# A nanobody against a DUF4440 domain-containing protein

## The starting interface

The starting design was a 125-residue nanobody set against a DUF4440 domain-containing protein from Bacilli.

Target sequence: MNNIKEVLNGYFVAWNEGFISKNGDGIRGYMSKSFVGYWAHSSIDHPEPYYYDYDLNSVLNQMNNAEKSFEVVTITERKNGEEYIISGRETNEINGEPYAAQCMFVWRKEDGEWKLLREYIELER

Starting nanobody: QVQLVETGGGLVQAGGSLRLSCAASGRTEYIYVSAWFRQAPGTEREFVALIKFPPKIKYADSVKGRFVISRDNDKNMAYLQMNSLKSEDTAIYYCGATERGTDEDLREEEAYDYWGQGTQVTVSS

Predicted starting complex, target first:
């Protein structure tokens, strides 16, 4: 439980470092090779997936003054402690304005390391 | 409601360059696709380029290698850098944006919820 919270915090630190460096390698280091993500909002019924190799540098280069944070709501242990489902609220603060999303993450232990396997991000209205 | 305004059009000689800008205002936080279309006299509005999240960039075959689309989310700006301009690039260029759609739909003008008023690009020989 507390280990996975530390991993999750490190993931968000990597995002915030990436917003400065414009290099997504730290973020990708947390991702499973089997990663699948979805980004949506209430007007999108069929969000398209993105995968391990998605263009993180393009995302980082589109935001110059951004800060990402996350508030955990639930943590569910699965598969005898080898997997966690985490739900919560992610906030992107862009030029001081907060933009919040409801998020679900799946983290899986792979070769002794925790990797982000799945993410679903739904932007709040 | 979102408002889009194009700037940067003008008269340029063949082989020259122009950079178009599209400024978005209003409720822009849900705009995940920005696109450029163009319309020459006597034709229908045709797709030029798009940039979206999940991160993907697409170009019409006629402009690949010459035009570059980009976005700055901090400033709510989309740009079209047009290089090696040809007389057939003469058109009114329109910036479009949408909160929804799939990759297959996004080459169609009907996929876009918001449009600017257009900016004239004229390429002389």
């Amino acid at each position: 439980m507390n280990n996975i919270k530390e991993v999750l915090n490190g993931y968000f630190v990597a995002w915030n470092e990436g917003f400065i460096s414009k290099n997504g390698d730290g973020i990708r280091g947390y991702m499973s090779k089997s990663f699948v993500g979805y980004w949506a909002h209430s007007s999108i019924d069929h969000p398209e997936p993105y995968y391990y190799d998605y263009d993180l540098n393009s995302v980082l280069n589109q935001m110059n003054n951004a800060e990402k944070s996350f508030e955990v709501v639930t943590i569910t242990e699965r598969k005898n402690g080898e997997e966690y489902i985490i739900s919560g609220r992610e906030t992107n603060e862009i030029n001081g304005e907060p933009y919040a999303a409801q998020c679900m993450f799946v983290w899986r232990k792979e070769d002794g390391e925790w990797k982000l396997l799945r993410e679903y991000i739904e932007l709040e209205r | 409601q979102v408002q889009l305004v194009e700037t940067g059009g003008g008269l340029v000689q063949a082989g020259g360059s122009l950079r178009l800008s599209c400024a978005a205002s209003g409720r822009t936080e849900y705009i995940y696709v920005s696109a450029w279309f163009r319309q020459a006299p006597g034709t229908e509005r045709e797709f030029v380029a798009l940039i979206k999240f999940p991160p993907k960039i697409k170009y019409a075959d006629s402009v690949k290698g010459r035009f570059v689309i980009s976005r700055d989310n901090d400033k709510n700006m989309a740009y079209l850098q047009m290089n090696s301009l040809k007389s057939e690039d003469t058109a009114i260029y329109y910036c479009g944006a949408t909160e929804r759609g799939t990759d297959e739909d996004l080459r169609e003008e009907e996929a876009y919820d918001y449009w600017g008023q257009g900016t004239q690009v004229t390429v002389s020989s």

All structures were computed, and every change in binding was a prediction rather than a measurement. Numbering runs sequentially along each chain, without antibody conventions.

In the binder's first loop, CDR1, Glu29 lay against target Tyr99, Tyr30 against Leu123, Glu124 and Arg125, and Tyr32 against Trp39 and Ile44. In CDR2, Lys52 formed a salt bridge with target Glu48, while Phe53, Pro54 and Pro55 covered a largely hydrophobic patch including Trp39, Tyr50, Tyr54 and Val59. Framework residues Arg71, Asn73 and Asp74 held the target stretch from Gln62 to Asn65, and Glu99 of CDR3 made a backbone hydrogen bond to target His41.

Each candidate was compared with the parent sequence, the best design up to that point. Replacements always refer to binder residues.

## CDR2 and CDR1 on the target's aromatic face

Introduced into the binder, Pro55 to Ile left the predicted affinity about the same. Proline had touched target Tyr54, Asp55 and Val59, whereas isoleucine met Tyr50 and Tyr54. Neighbouring residues gained packing, but the Lys52 salt bridge and a Tyr30 hydrogen bond were lost, so the changes may have cancelled. The parent stayed.

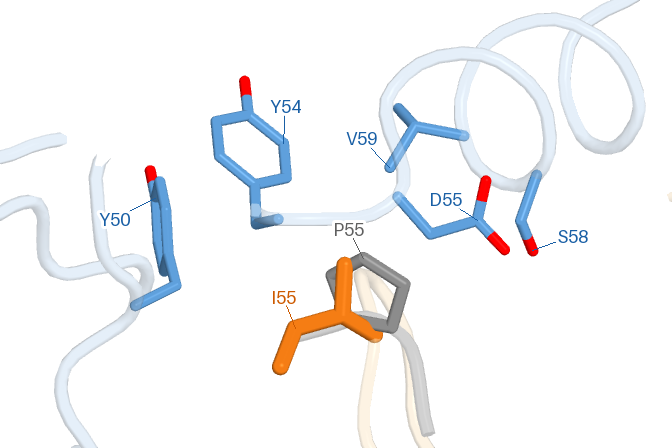
Pro55 to Ile near target Tyr50, Tyr54, Asp55 and Val59, with the old side chain gray, the new one orange and target residues blue. Throughout, dashed lines are the polar contacts of just the one model drawn; a bond that most other predictions lack is treated as absent in the text.

The next change was Tyr30 to Gln with Phe53 to Thr, and the modelled hold became far looser. No reliable pose emerged. The rings had packed against target Leu123 to Arg125 and against Trp39, Tyr50 and Val59, respectively. Smaller polar groups may have covered too little surface, though neither replacement could be blamed alone.

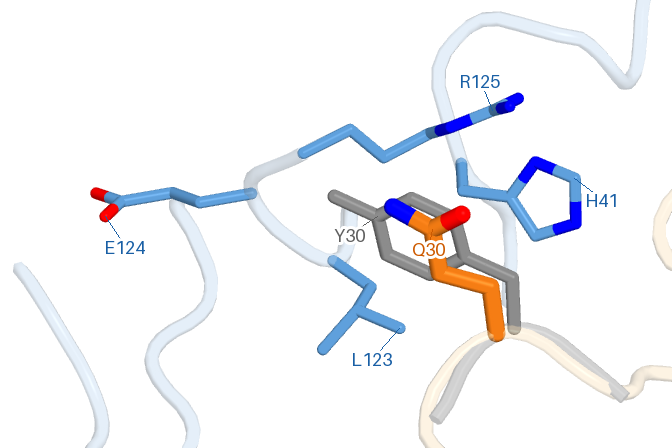
Tyr30 to Gln near target His41, Leu123, Glu124 and Arg125.

The predicted effect of Ile51 to Phe on affinity was detrimental. Isoleucine had only grazed target Gln62, and the candidate could not be placed with confidence. The larger ring might have disturbed the base of CDR2.

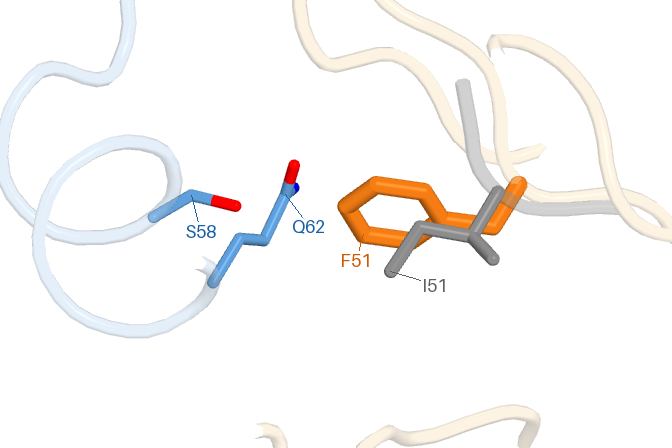
Ile51 to Phe near target Ser58 and Gln62.

With Tyr30 to Leu and Lys52 to Gly, the computed interaction was undermined, and the pose became uncertain. The pair removed both the ring beside target Leu123 and the positive charge facing Glu48. Either loss could have mattered.

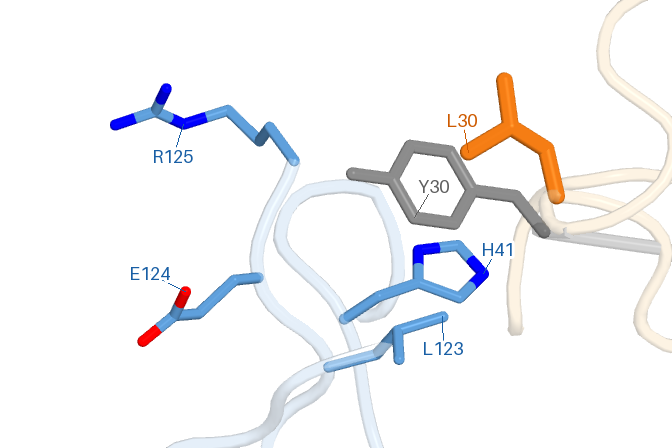
Tyr30 to Leu near target His41, Leu123, Glu124 and Arg125, with the candidate laid onto the earlier pose.

## CDR3 and the tip of CDR2

The binder bearing Asp103 to Glu was predicted to engage the target less tightly than the parent sequence did. Aspartate had made no stable contact and the candidate had no dependable pose, so contacts did not explain the result.

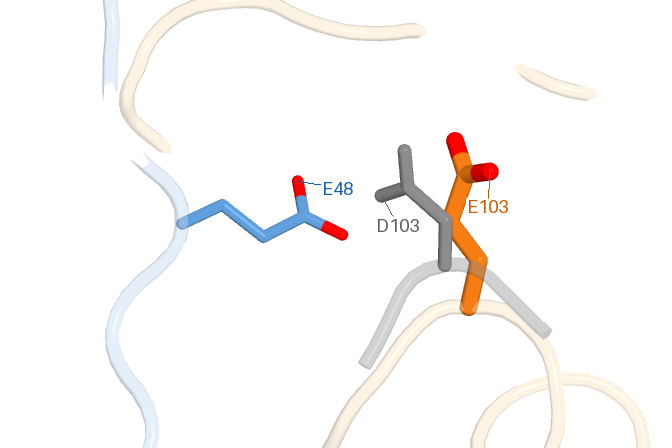
Asp103 to Glu near target Glu48.

Introducing Pro55 to Leu with Arg100 to Trp gave much looser predicted binding. Proline had rested on target Tyr54, Asp55 and Val59, while arginine had brushed Ser43 and Ile44. Without a credible pose, the two replacements' roles could not be separated.

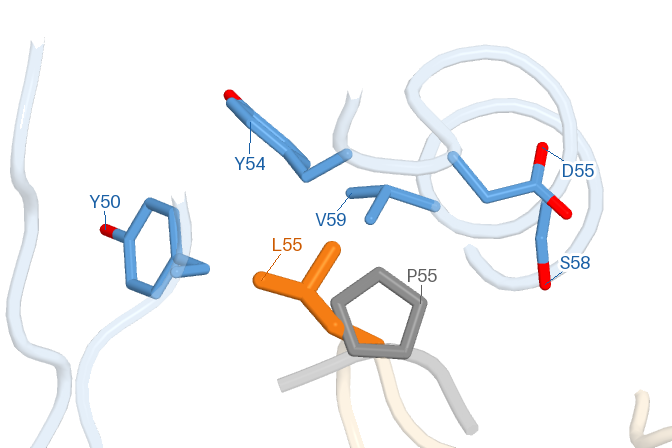
Pro55 to Leu near target Tyr50, Tyr54, Asp55 and Val59.

Placed in the binder, Phe53 to Leu compromised the expected affinity and left the docking unresolved. Leucine preserved hydrophobic character, but perhaps fitted target Trp39, Tyr50 and Val59 less well than the flat ring had. The starting design remained the parent.

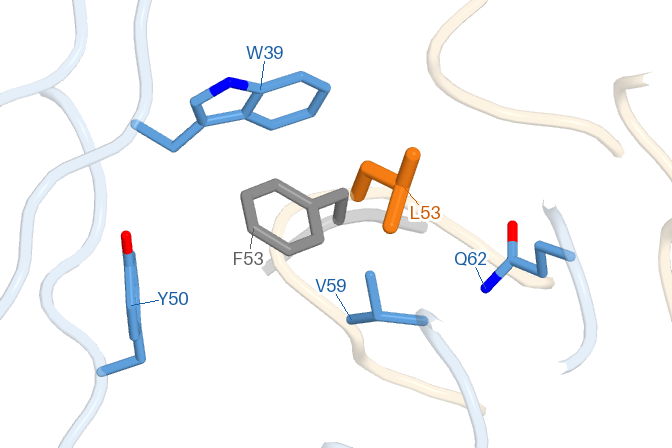
Phe53 to Leu near target Trp39, Tyr50, Val59 and Gln62.

## CDR1 between Trp39 and Tyr99

The change Ile31 to Gly made the modelled hold tighter. Isoleucine had no lasting target contact, and glycine only skimmed Trp39 and His41. The larger difference was at binder Tyr30, which gave up Arg125 and its hydrogen bond to the Glu124 backbone, packed against Trp39 and Met63, and hydrogen-bonded to Asn92. Glycine's flexibility plausibly let its neighbour reach this site. The candidate became the parent.

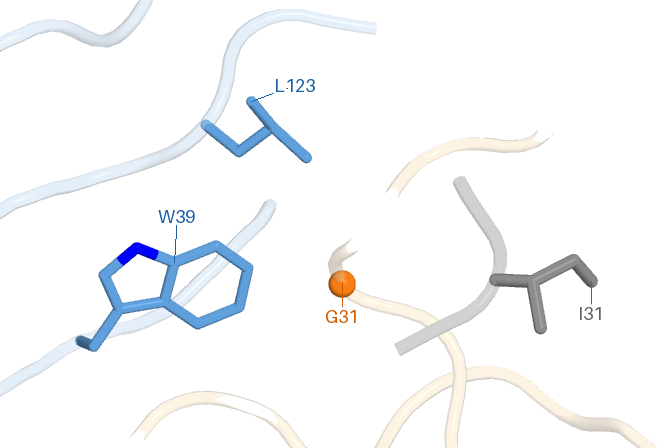
Ile31 to Gly near target Trp39 and Leu123, with the old binder laid onto the new pose.

The effect of Glu29 to Leu on computed affinity was beneficial. Glutamate had by then lain against target Leu123, yet leucine made no persistent contact. Binder Thr28 gained packing on Tyr99, while Tyr30 left Trp39. Any benefit seemed indirect, perhaps through loop shape, and the replacement was kept.

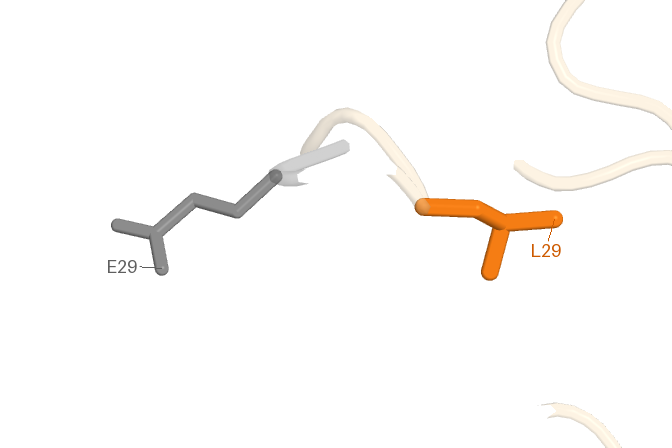
Glu29 to Leu, with the old binder laid onto the new pose and no target residue close enough to draw.

## The three loops around Trp39, Ile44 and Gln62

Through Pro55 to Ala and Arg100 to Trp, the predicted interaction was reinforced. Alanine kept only the contact with target Asp55, while tryptophan packed on Ile44, a suitable hydrophobic partner, where arginine had merely brushed Ser43. Binder Pro54 gained a backbone hydrogen bond to Gln62, and Glu99 a hydrogen bond to Ser43. Trp100 had fared very differently alongside Leu55, suggesting that its partner or the altered CDR1 mattered. Both replacements were carried forward.

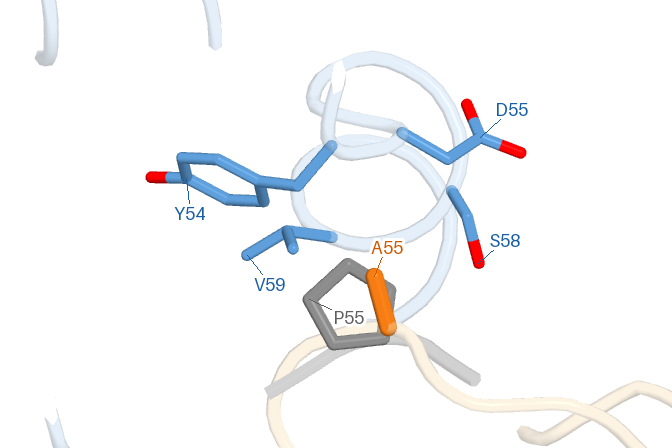
Pro55 to Ala near target Tyr54, Asp55, Ser58 and Val59.

The binder bearing Tyr30 to His and Gly31 to Ala was expected to engage the target less tightly than its parent. Tyrosine had packed on target Met63, Ile94 and Tyr99 and hydrogen-bonded to Asn92, but histidine retained only Ile94. Alanine added a backbone hydrogen bond to His41. The shorter ring, the stiffer loop or both could have been responsible, and the pair was dropped.

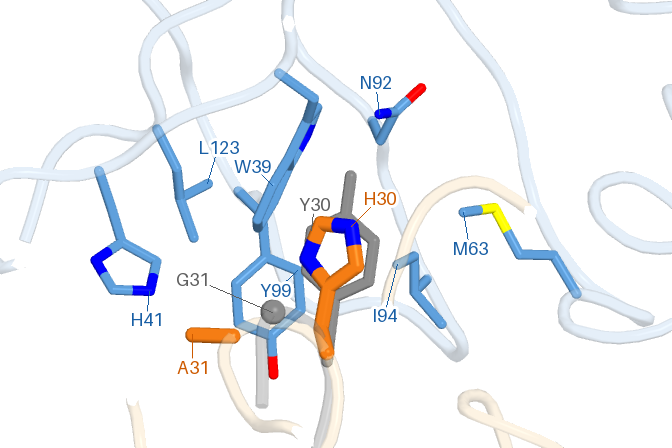
Tyr30 to His and Gly31 to Ala near target Trp39, His41, Met63, Asn92, Ile94 and Tyr99.

Introducing Thr28 to Asn with Pro54 to Tyr led to looser modelled binding. Asparagine still touched target Tyr99. The new tyrosine kept Tyr50, added Trp39 and hydrogen-bonded to Glu48. The backbone bond to Gln62 passed from position 54 to 53, and binder Glu99 lost its bond to Ser43. These contacts gave no clear explanation, though proline's rigidity may have been useful. Neither replacement was kept.

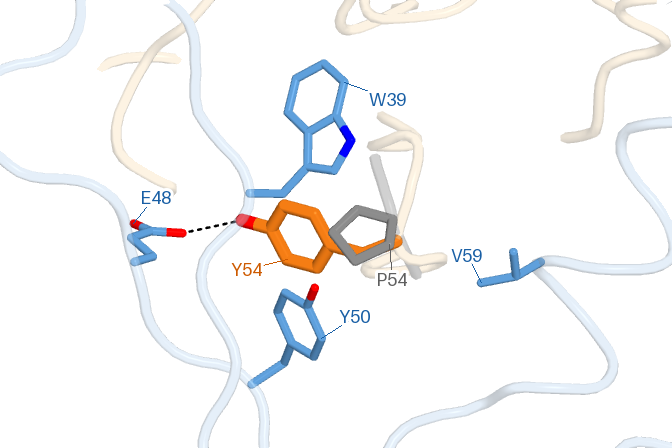
Pro54 to Tyr near target Trp39, Glu48, Tyr50 and Val59.

Introduced together, Phe53 to Gln and Ile57 to Lys improved the predicted affinity. Glutamine retained target Trp39 but not Val59 or Met63, and lysine, like isoleucine, hardly reached Ser58. Binder Pro54 gained packing on Tyr54, Asn73 on Ile94 and Asp74 on Asn95, while Arg71 lost a hydrogen bond to Gln62. The interface may have resettled, but neither replacement could be credited alone. This candidate became the parent.

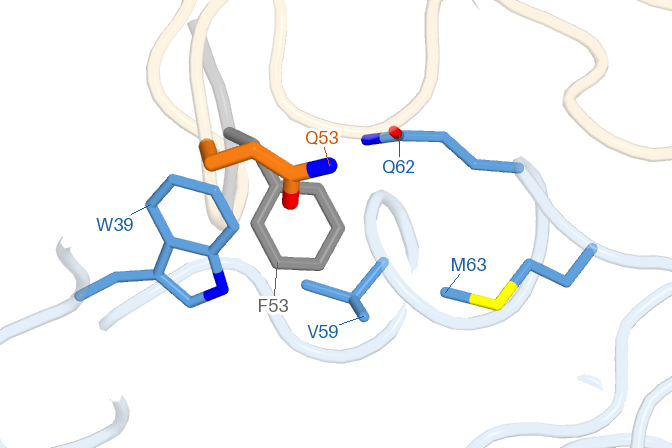
Phe53 to Gln near target Trp39, Val59, Gln62 and Met63.

## The loop edges at Tyr99 and Glu48

The change Tyr30 to Leu, made alone, left the computed hold about as tight as before. Leucine kept target Tyr99 and Leu123 but lost Met63, Ile94 and the Asn92 hydrogen bond, while binder Asp74 picked up Ile94. Hydrophobic packing apparently sufficed in this setting. The parent kept its tyrosine.

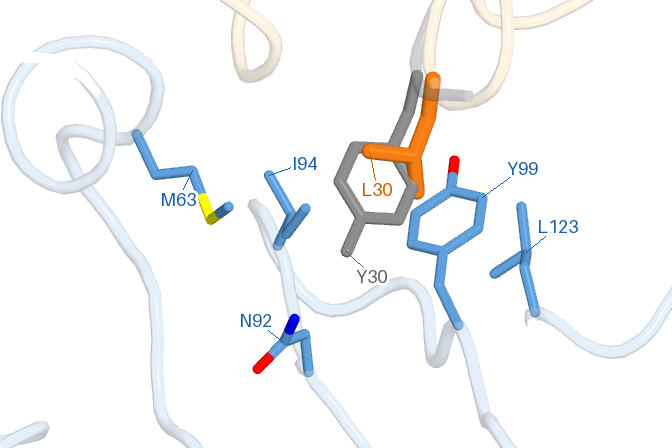
Tyr30 to Leu near target Met63, Asn92, Ile94, Tyr99 and Leu123.

For Thr28 to Ser with Thr102 to Asp, no appreciable effect on affinity was expected. Serine preserved the packing on target Tyr99 and added a hydrogen bond. Aspartate put a negative charge beside Glu48, which threonine had scarcely touched. Attraction and repulsion may have balanced, and the parent stood.

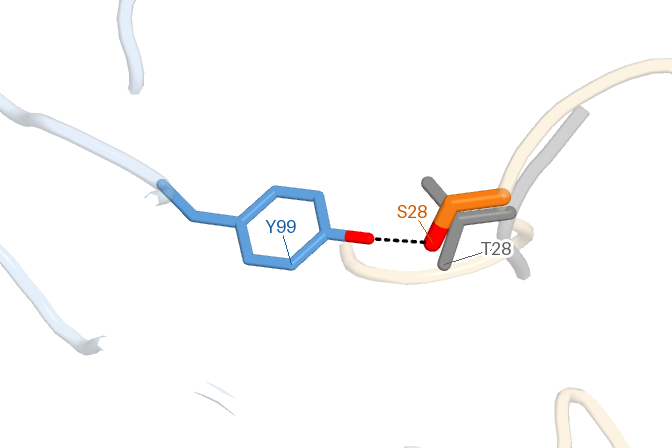
Thr28 to Ser beside target Tyr99.

## What the target asks of a binder

The best design carried Glu29 to Leu, Ile31 to Gly, Phe53 to Gln, Pro55 to Ala, Ile57 to Lys and Arg100 to Trp. Its interface was confidently modelled, and its predicted binding was far better than at the start.

Final nanobody: QVQLVETGGGLVQAGGSLRLSCAASGRTLYGYVSAWFRQAPGTEREFVALIKQPAKKKYADSVKGRFVISRDNDKNMAYLQMNSLKSEDTAIYYCGATEWGTDEDLREEEAYDYWGQGTQVTVSS

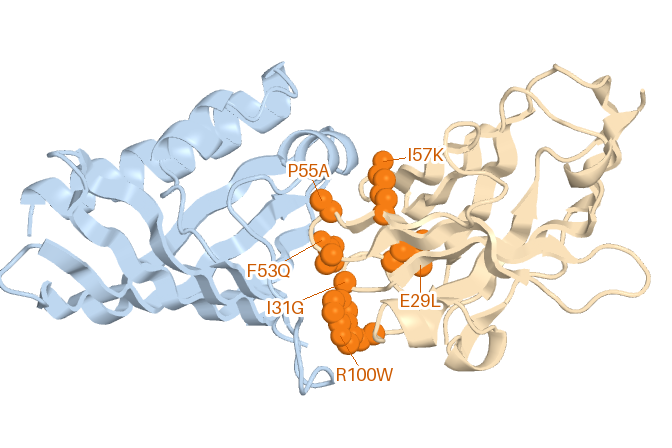
The final complex, with the target pale blue, the binder pale orange and side chains that differ from the start as orange spheres.

In CDR1, the predictions favored glycine at 31, leucine over glutamate at 29, and tyrosine or leucine at 30 against target Tyr99 and Leu123. Threonine or serine at 28 could rest on Tyr99. In CDR2, they favored proline at 54 against Tyr50 and Tyr54, with Lys52 and Lys56 forming salt bridges to Glu48. Ala55 with Trp100, the latter on target Ile44, and Gln53 with Lys57 were supported only as pairs.

Binder Asn73 and Asp74 supplied hydrogen bonds to target Gln62, Asn64 and Asn65, and Glu99 met His41, Ser43 and Arg125, although these positions were never varied.

The predictions argued against Phe51, Leu53 and Glu103 in the starting design, and against the pairs Gln30 with Thr53, Leu30 with Gly52, Leu55 with Trp100, His30 with Ala31, and Asn28 with Tyr54. Overall, they favored a pliable CDR1 and well-placed packing over simply adding bulk.